The target is a LuxR-family regulatory protein from Actinomycetes, possibly a single domain of it.

Target sequence: MLTTRELRIAELAARGLSNQEIGERLGLPSRTVGACLYRIFSRLGVTARAQLGEALKEHVAPAPAACVV

Starting antibody Fv, with heavy (HC) and light (LC) chains each numbered sequentially: VH: QVQLVQSGAEVKKPGSSVKVSCKVSGGSFSNRTINWVRQAPGQGLEWMGRINTLFDLTNYAQKFQGRVTITADESTSTAYMELSSLRSEDTAVYYCAREGRLGWLDIWGQGTMVTVSS VL: DIQMTQSPSSLSASVGDRVTITCQASQDIDDVLNWYQHKPGKAPNLLISDASKLRTGVPSRFSGSGSGTHFTFTISSLQPEDIATYYCQHDGYLLRLTFGQGTKLEIK

All structures and binding effects described here are predicted by computation rather than measured in a laboratory.

## Round 1: LC 31

Is predicted binding better after LC D31H, or not? Not better; it is about the same, so the starting design remains the current lead. In CDR-L1, D31 forms a salt bridge with target R8, whereas histidine finds no lasting partner. That bridge appears dispensable.

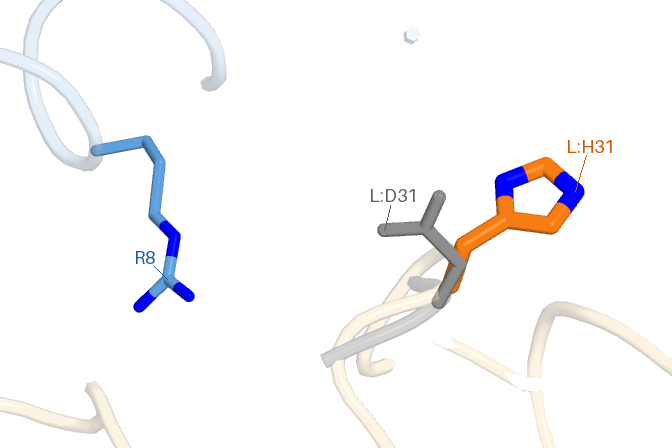
LC D31H near target R8, with the old side chain gray, the new one orange and target residues blue. The close-ups each come from a single predicted structure, whose polar contacts are dashed; the discussion ignores those that don't recur across predictions.

## Round 2: HC 58, LC 50 and 91

Can a variant with HC T58M, LC D50T and LC D91N out-bind the current lead? No, it is predicted to fall far short. Beforehand, the T58 backbone hydrogen-bonds to target K57, D50 pairs with target R8, and D91 with target R15 and R25. Afterward, the model cannot place the antibody reliably. Removing acids that face arginines is a plausible cause, though no mutation is isolated.

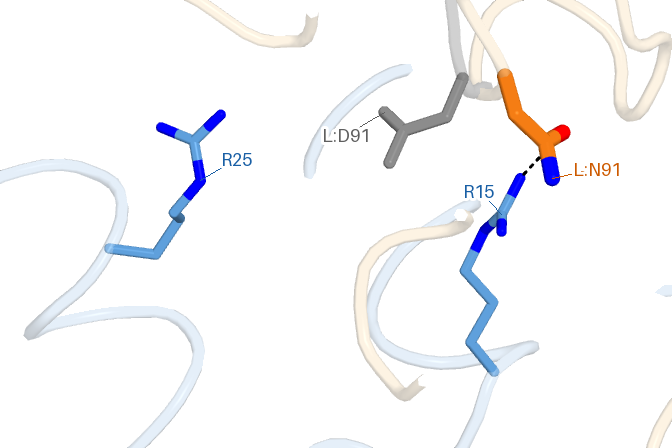
LC D91N with target R15 and R25.

## Round 3: HC 57, LC 93 and 94

In the model, do HC L57F, LC Y93V and LC L94I tighten or loosen the complex? They tighten it, and this variant becomes the current lead. In CDR-H2, the larger F57 extends leucine's contact with target G53 along the helix to E54 and K57. In CDR-L3, I94 keeps the backbone hydrogen bond to target E11 and adds contact with V60. V93, like tyrosine, only grazes target E11, and LC L95 loses target A14. Broader nonpolar contact may explain the gain, but the credit belongs to the set.

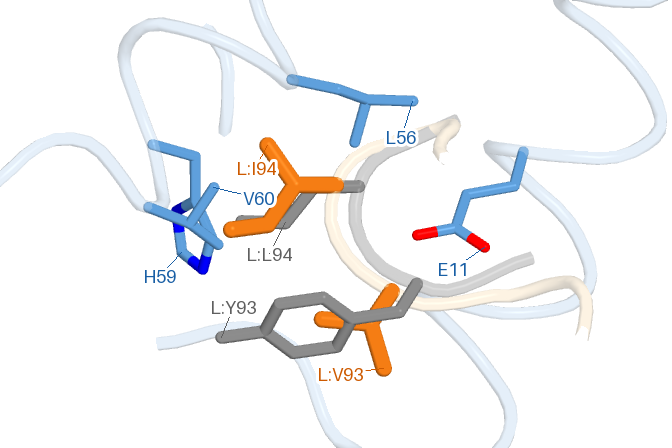
LC L94I and Y93V with target E11, L56, H59 and V60.

## Round 4: HC 50, 57 and 103

Would HC R50E, F57N and G103E be expected to raise or lower binding? Lower it sharply, most likely, so they are dropped. E50 turns a like-charge encounter with target R15 into a salt bridge. However, N57 gives up the ring's contact with target G53, E54 and K57, and E103 loses glycine's backbone hydrogen bonds to target R15 and R25. These losses may outweigh the new charge pair.

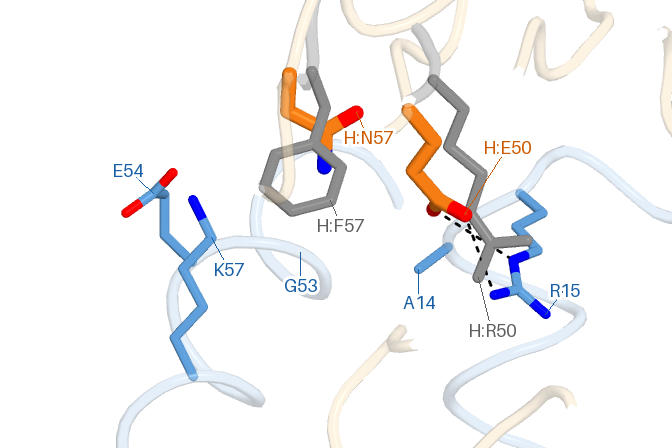
HC F57N and R50E with target A14, R15, G53, E54 and K57.

## Round 5: HC 55

Does HC F55Y help or harm predicted binding? Neither, really, and F55 stays. This CDR-H2 ring rests against target A14, R49 and A50. Tyrosine keeps R49 and A50 but loses A14, and its hydroxyl brings no evident benefit.

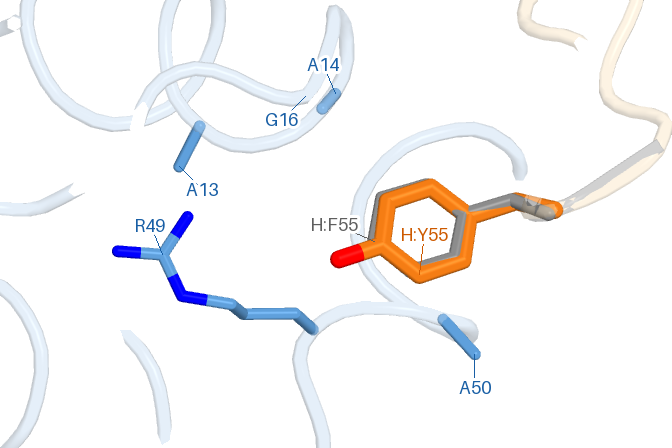
HC F55Y with target A13, A14, G16, R49 and A50.

## Round 6: HC 55

Is modelled binding better after HC F55W? Not better; it is essentially unchanged, and the current lead stands. Tryptophan covers target A14, R49 and A50 and also reaches G16. The site seems to accommodate a larger ring without rewarding it.

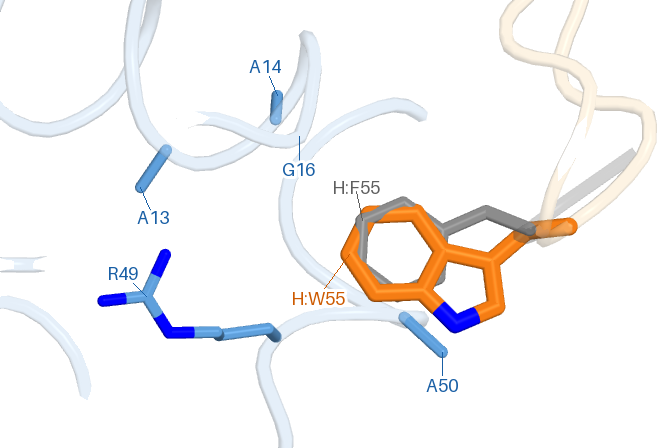
HC F55W with target A13, A14, G16, R49 and A50.

## Round 7: HC 104

Can the HC W104Y variant out-bind the current lead? No, it roughly ties in the prediction and is set aside. Both rings lie against target R25 from CDR-H3. Tyrosine adds a hydrogen bond to that arginine while the HC G103 backbone loses its own, perhaps an even trade.

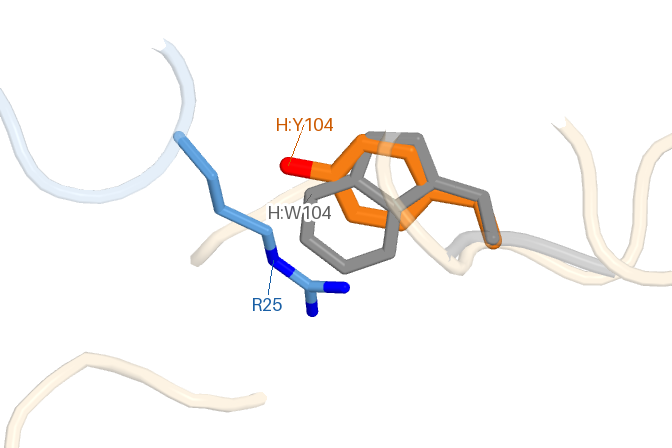
HC W104Y with target R25.

## Round 8: HC 52

Does HC N52I tighten or loosen the computed complex? It tightens it, giving a new current lead. In CDR-H2, asparagine's hydrogen bond to the target R15 backbone gives way to isoleucine nestling against that residue. LC I94 also gains contact with target K57, while HC G103 loses its bond to target R25. Nonpolar contact may be worth more here than a hydrogen bond that water could also supply.

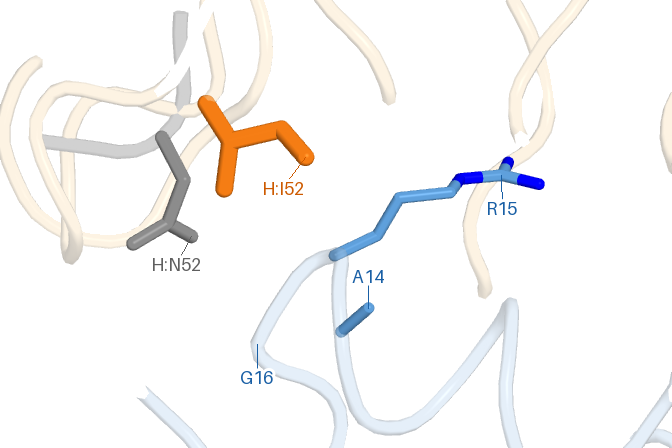
HC N52I with target A14, R15 and G16.

## Round 9: HC 52 and 99, LC 50

Would HC I52Y, HC E99W and LC D50L be expected to raise or lower binding? Lower it greatly, most likely, and none is kept. In the current lead, I52 touches target R15, E99 forms a salt bridge with it, and D50 pairs with target R8 and R25. The variant yields no dependable bound arrangement. Lost charge pairing and crowding around R15 could both contribute.

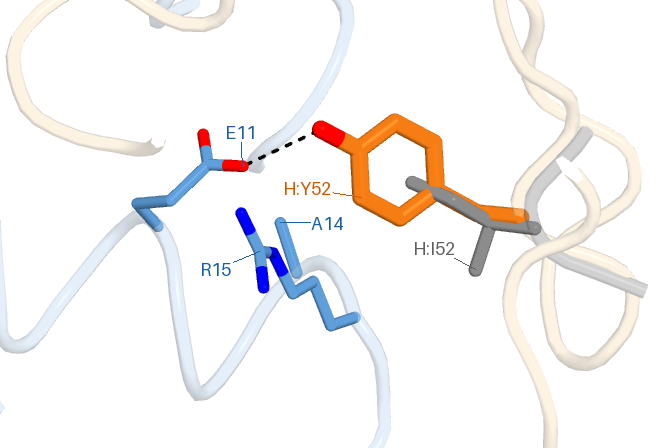
HC I52Y with target E11, A14 and R15.

## Round 10: HC 55

With HC I52 in place, does HC F55Y help or harm predicted binding? Neither, so phenylalanine remains. This time tyrosine preserves the contacts with target A14, R49 and A50, again suggesting that the ring matters more than the hydroxyl.

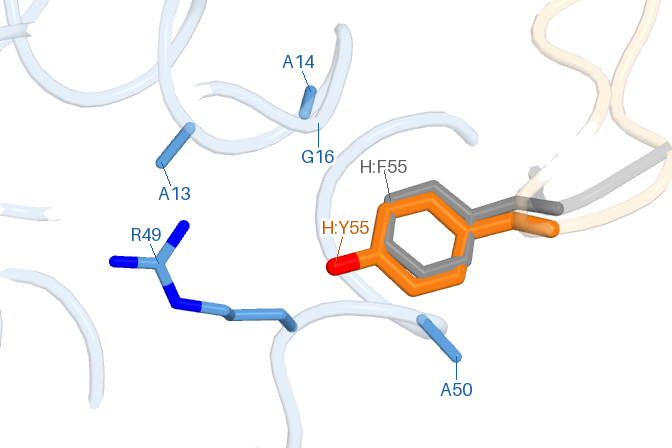
HC F55Y with target A13, A14, G16, R49 and A50.

## Round 11: HC 102

Is predicted binding better after HC L102W, or not? Not. It is worse, and L102 stays. This CDR-H3 leucine sits against target E21 and E24, with its backbone hydrogen-bonded to target R25. Tryptophan keeps all of this and leans on R25 too, so the contacts do not explain the decline.

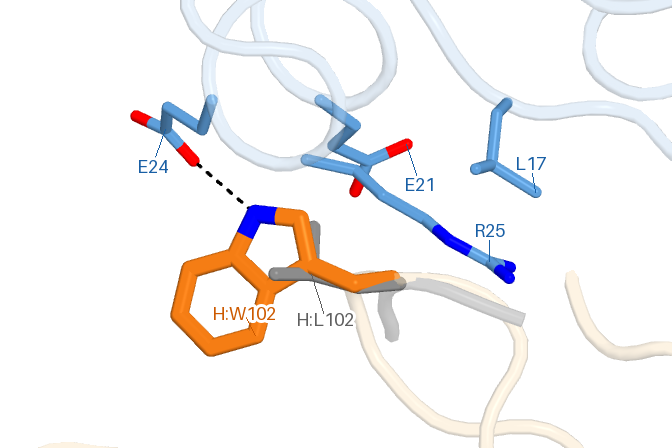
HC L102W with target L17, E21, E24 and R25.

## Round 12: HC 99 and 104, LC 92

Can a variant with HC E99W, HC W104D and LC G92K out-bind the current lead? No, it falls far short in the model, which finds no trustworthy way to seat it. The mutations remove the acid paired with target R15 and the ring against target R25. They also put lysine where glycine only skims target L7 and E11. Any of these could be responsible.

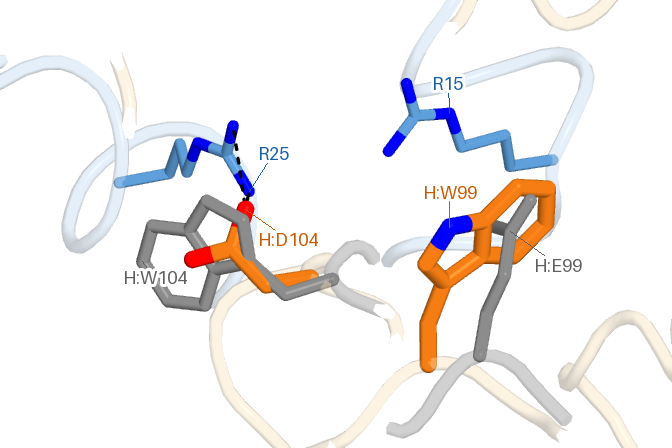
HC E99W and W104D with target R15 and R25.

## Round 13: HC 55 and 99, LC 92

In the model, do HC F55Y, HC E99Y and LC G92T tighten or loosen the complex? They loosen it considerably and are discarded. Y55 keeps its contacts, but Y99 merely rests against target R15 where glutamate forms a salt bridge. T92 presses on target E11, LC I94 loses its backbone bond to E11, and HC I52 loses target R15, despite some gains nearby. Since F55Y alone is neutral, suspicion falls on the other mutations.

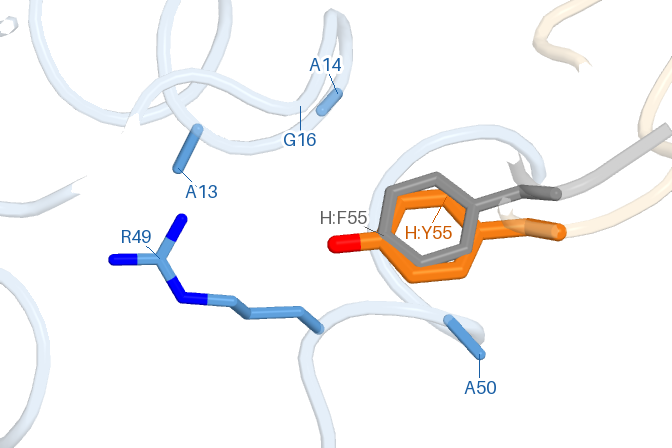
HC F55Y with target A13, A14, G16, R49 and A50.

## Round 14: LC 50

Would LC D50L be expected to raise or lower binding? Lower it, most likely, so D50 is retained. This CDR-L2 aspartate forms salt bridges with target R8 and R25, which leucine hardly reaches. HC R101 also loses its close contact with target E21. A neutral side chain seems a poor match for these positive charges.

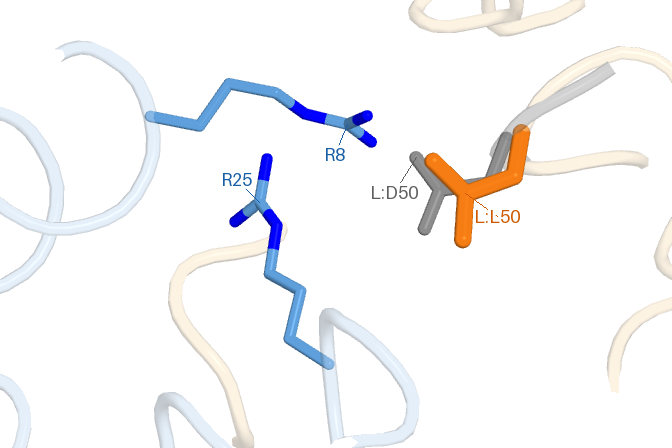
LC D50L with target R8 and R25.

## Round 15: LC 93

Does LC V93A help or harm predicted binding? It helps, and the variant becomes the current lead. Valine only brushes target E11, whereas the alanine backbone hydrogen-bonds to it. LC I94 gains contact with target L56 and V60, and LC L95 regains target A14. The smaller side chain probably lets CDR-L3 settle closer.

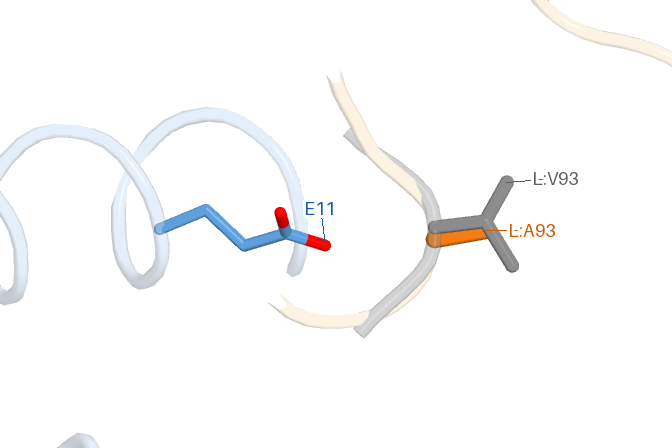
LC V93A with target E11.

## Round 16: HC 99

Is computed binding better after HC E99D? Not better; it is about level, and E99 stays. The shorter acid keeps the CDR-H3 salt bridge with target R15. HC L102 and G103 gain contacts with target R25, while LC A93 loses its bond to target E11 and HC R101 slips from target E21. Charge seems more important here than length.

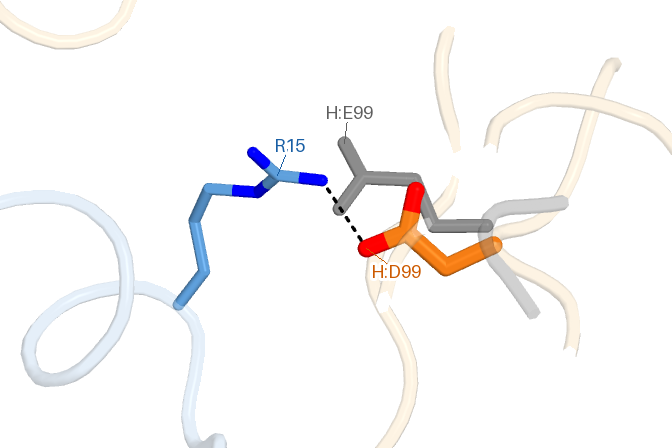
HC E99D with target R15.

## Round 17: LC 50

Can the LC D50Y variant out-bind the current lead? No, it is predicted to fall far short. Tyrosine stacks against target R25 and hydrogen-bonds to it, but the salt bridge is gone. HC R101 switches its salt bridge from target E24 to E21, HC L102 loses target E21, and HC I52 loses target A14. As with leucine, the missing charge probably hurts, and the bulk may disturb neighboring loops.

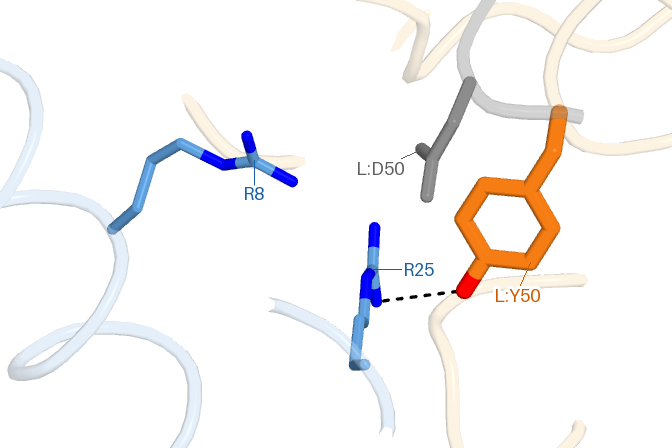
LC D50Y with target R8 and R25.

## Round 18: LC 28

Does LC D28S tighten or loosen the modelled complex? Neither, and it is not adopted. Both residues lack a stable contact with the target from this CDR-L1 position. Nearby LC D30 comes to touch target T4, with no apparent benefit.

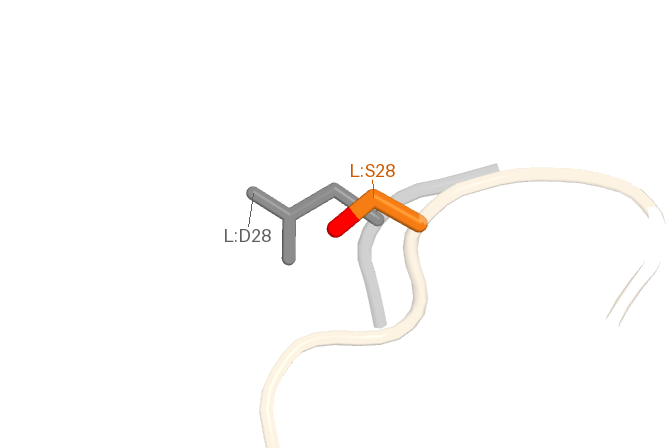
LC D28S, with no target residue close enough to be drawn.

## What does this target want from a binder?

The best design comes from round 15 and carries HC N52I, HC L57F, LC Y93A and LC L94I. It is predicted to bind far better than the start, with a confidently modelled interface.

Final sequence: VH: QVQLVQSGAEVKKPGSSVKVSCKVSGGSFSNRTINWVRQAPGQGLEWMGRIITLFDFTNYAQKFQGRVTITADESTSTAYMELSSLRSEDTAVYYCAREGRLGWLDIWGQGTMVTVSS VL: DIQMTQSPSSLSASVGDRVTITCQASQDIDDVLNWYQHKPGKAPNLLISDASKLRTGVPSRFSGSGSGTHFTFTISSLQPEDIATYYCQHDGAILRLTFGQGTKLEIK

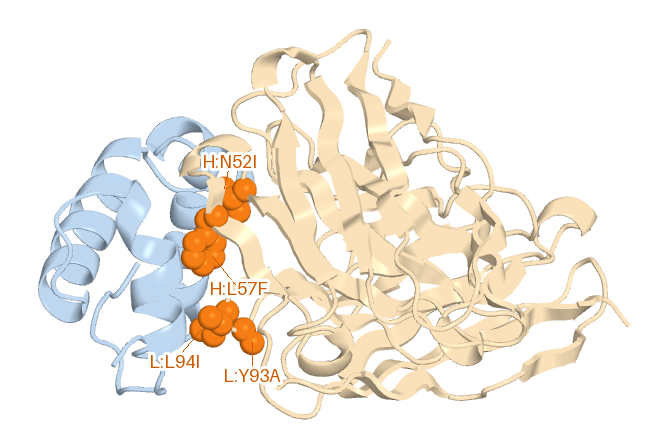
The whole final complex, with the target pale blue, the binder pale orange and side chains that differ from the start as orange spheres.

The predictions favor acids facing the target's arginines: glutamate or aspartate at HC 99 for R15, and aspartate at LC 50 for R25. LC D91 also pairs with target R15, though it is never changed alone. HC R101 supplies the opposite charge to target E24.

Around these pairs, the predictions favor nonpolar contact: HC I52 against target A14 and R15, an aromatic at HC 55 against target A14, R49 and A50, and tryptophan or tyrosine at HC 104 against target R25. HC F57 and LC I94, introduced together, cover the target surface from G53 to V60. Small alanine at LC 93 appears to help the CDR-L3 backbone reach target E11, with LC L95 lying alongside.

The changes to avoid, by these predictions, are leucine or tyrosine at LC 50, tryptophan at HC 102, and combinations that strip the acids around target R15 or replace the glycines at HC 103 and LC 92. Added contact alone does not ensure better predicted binding.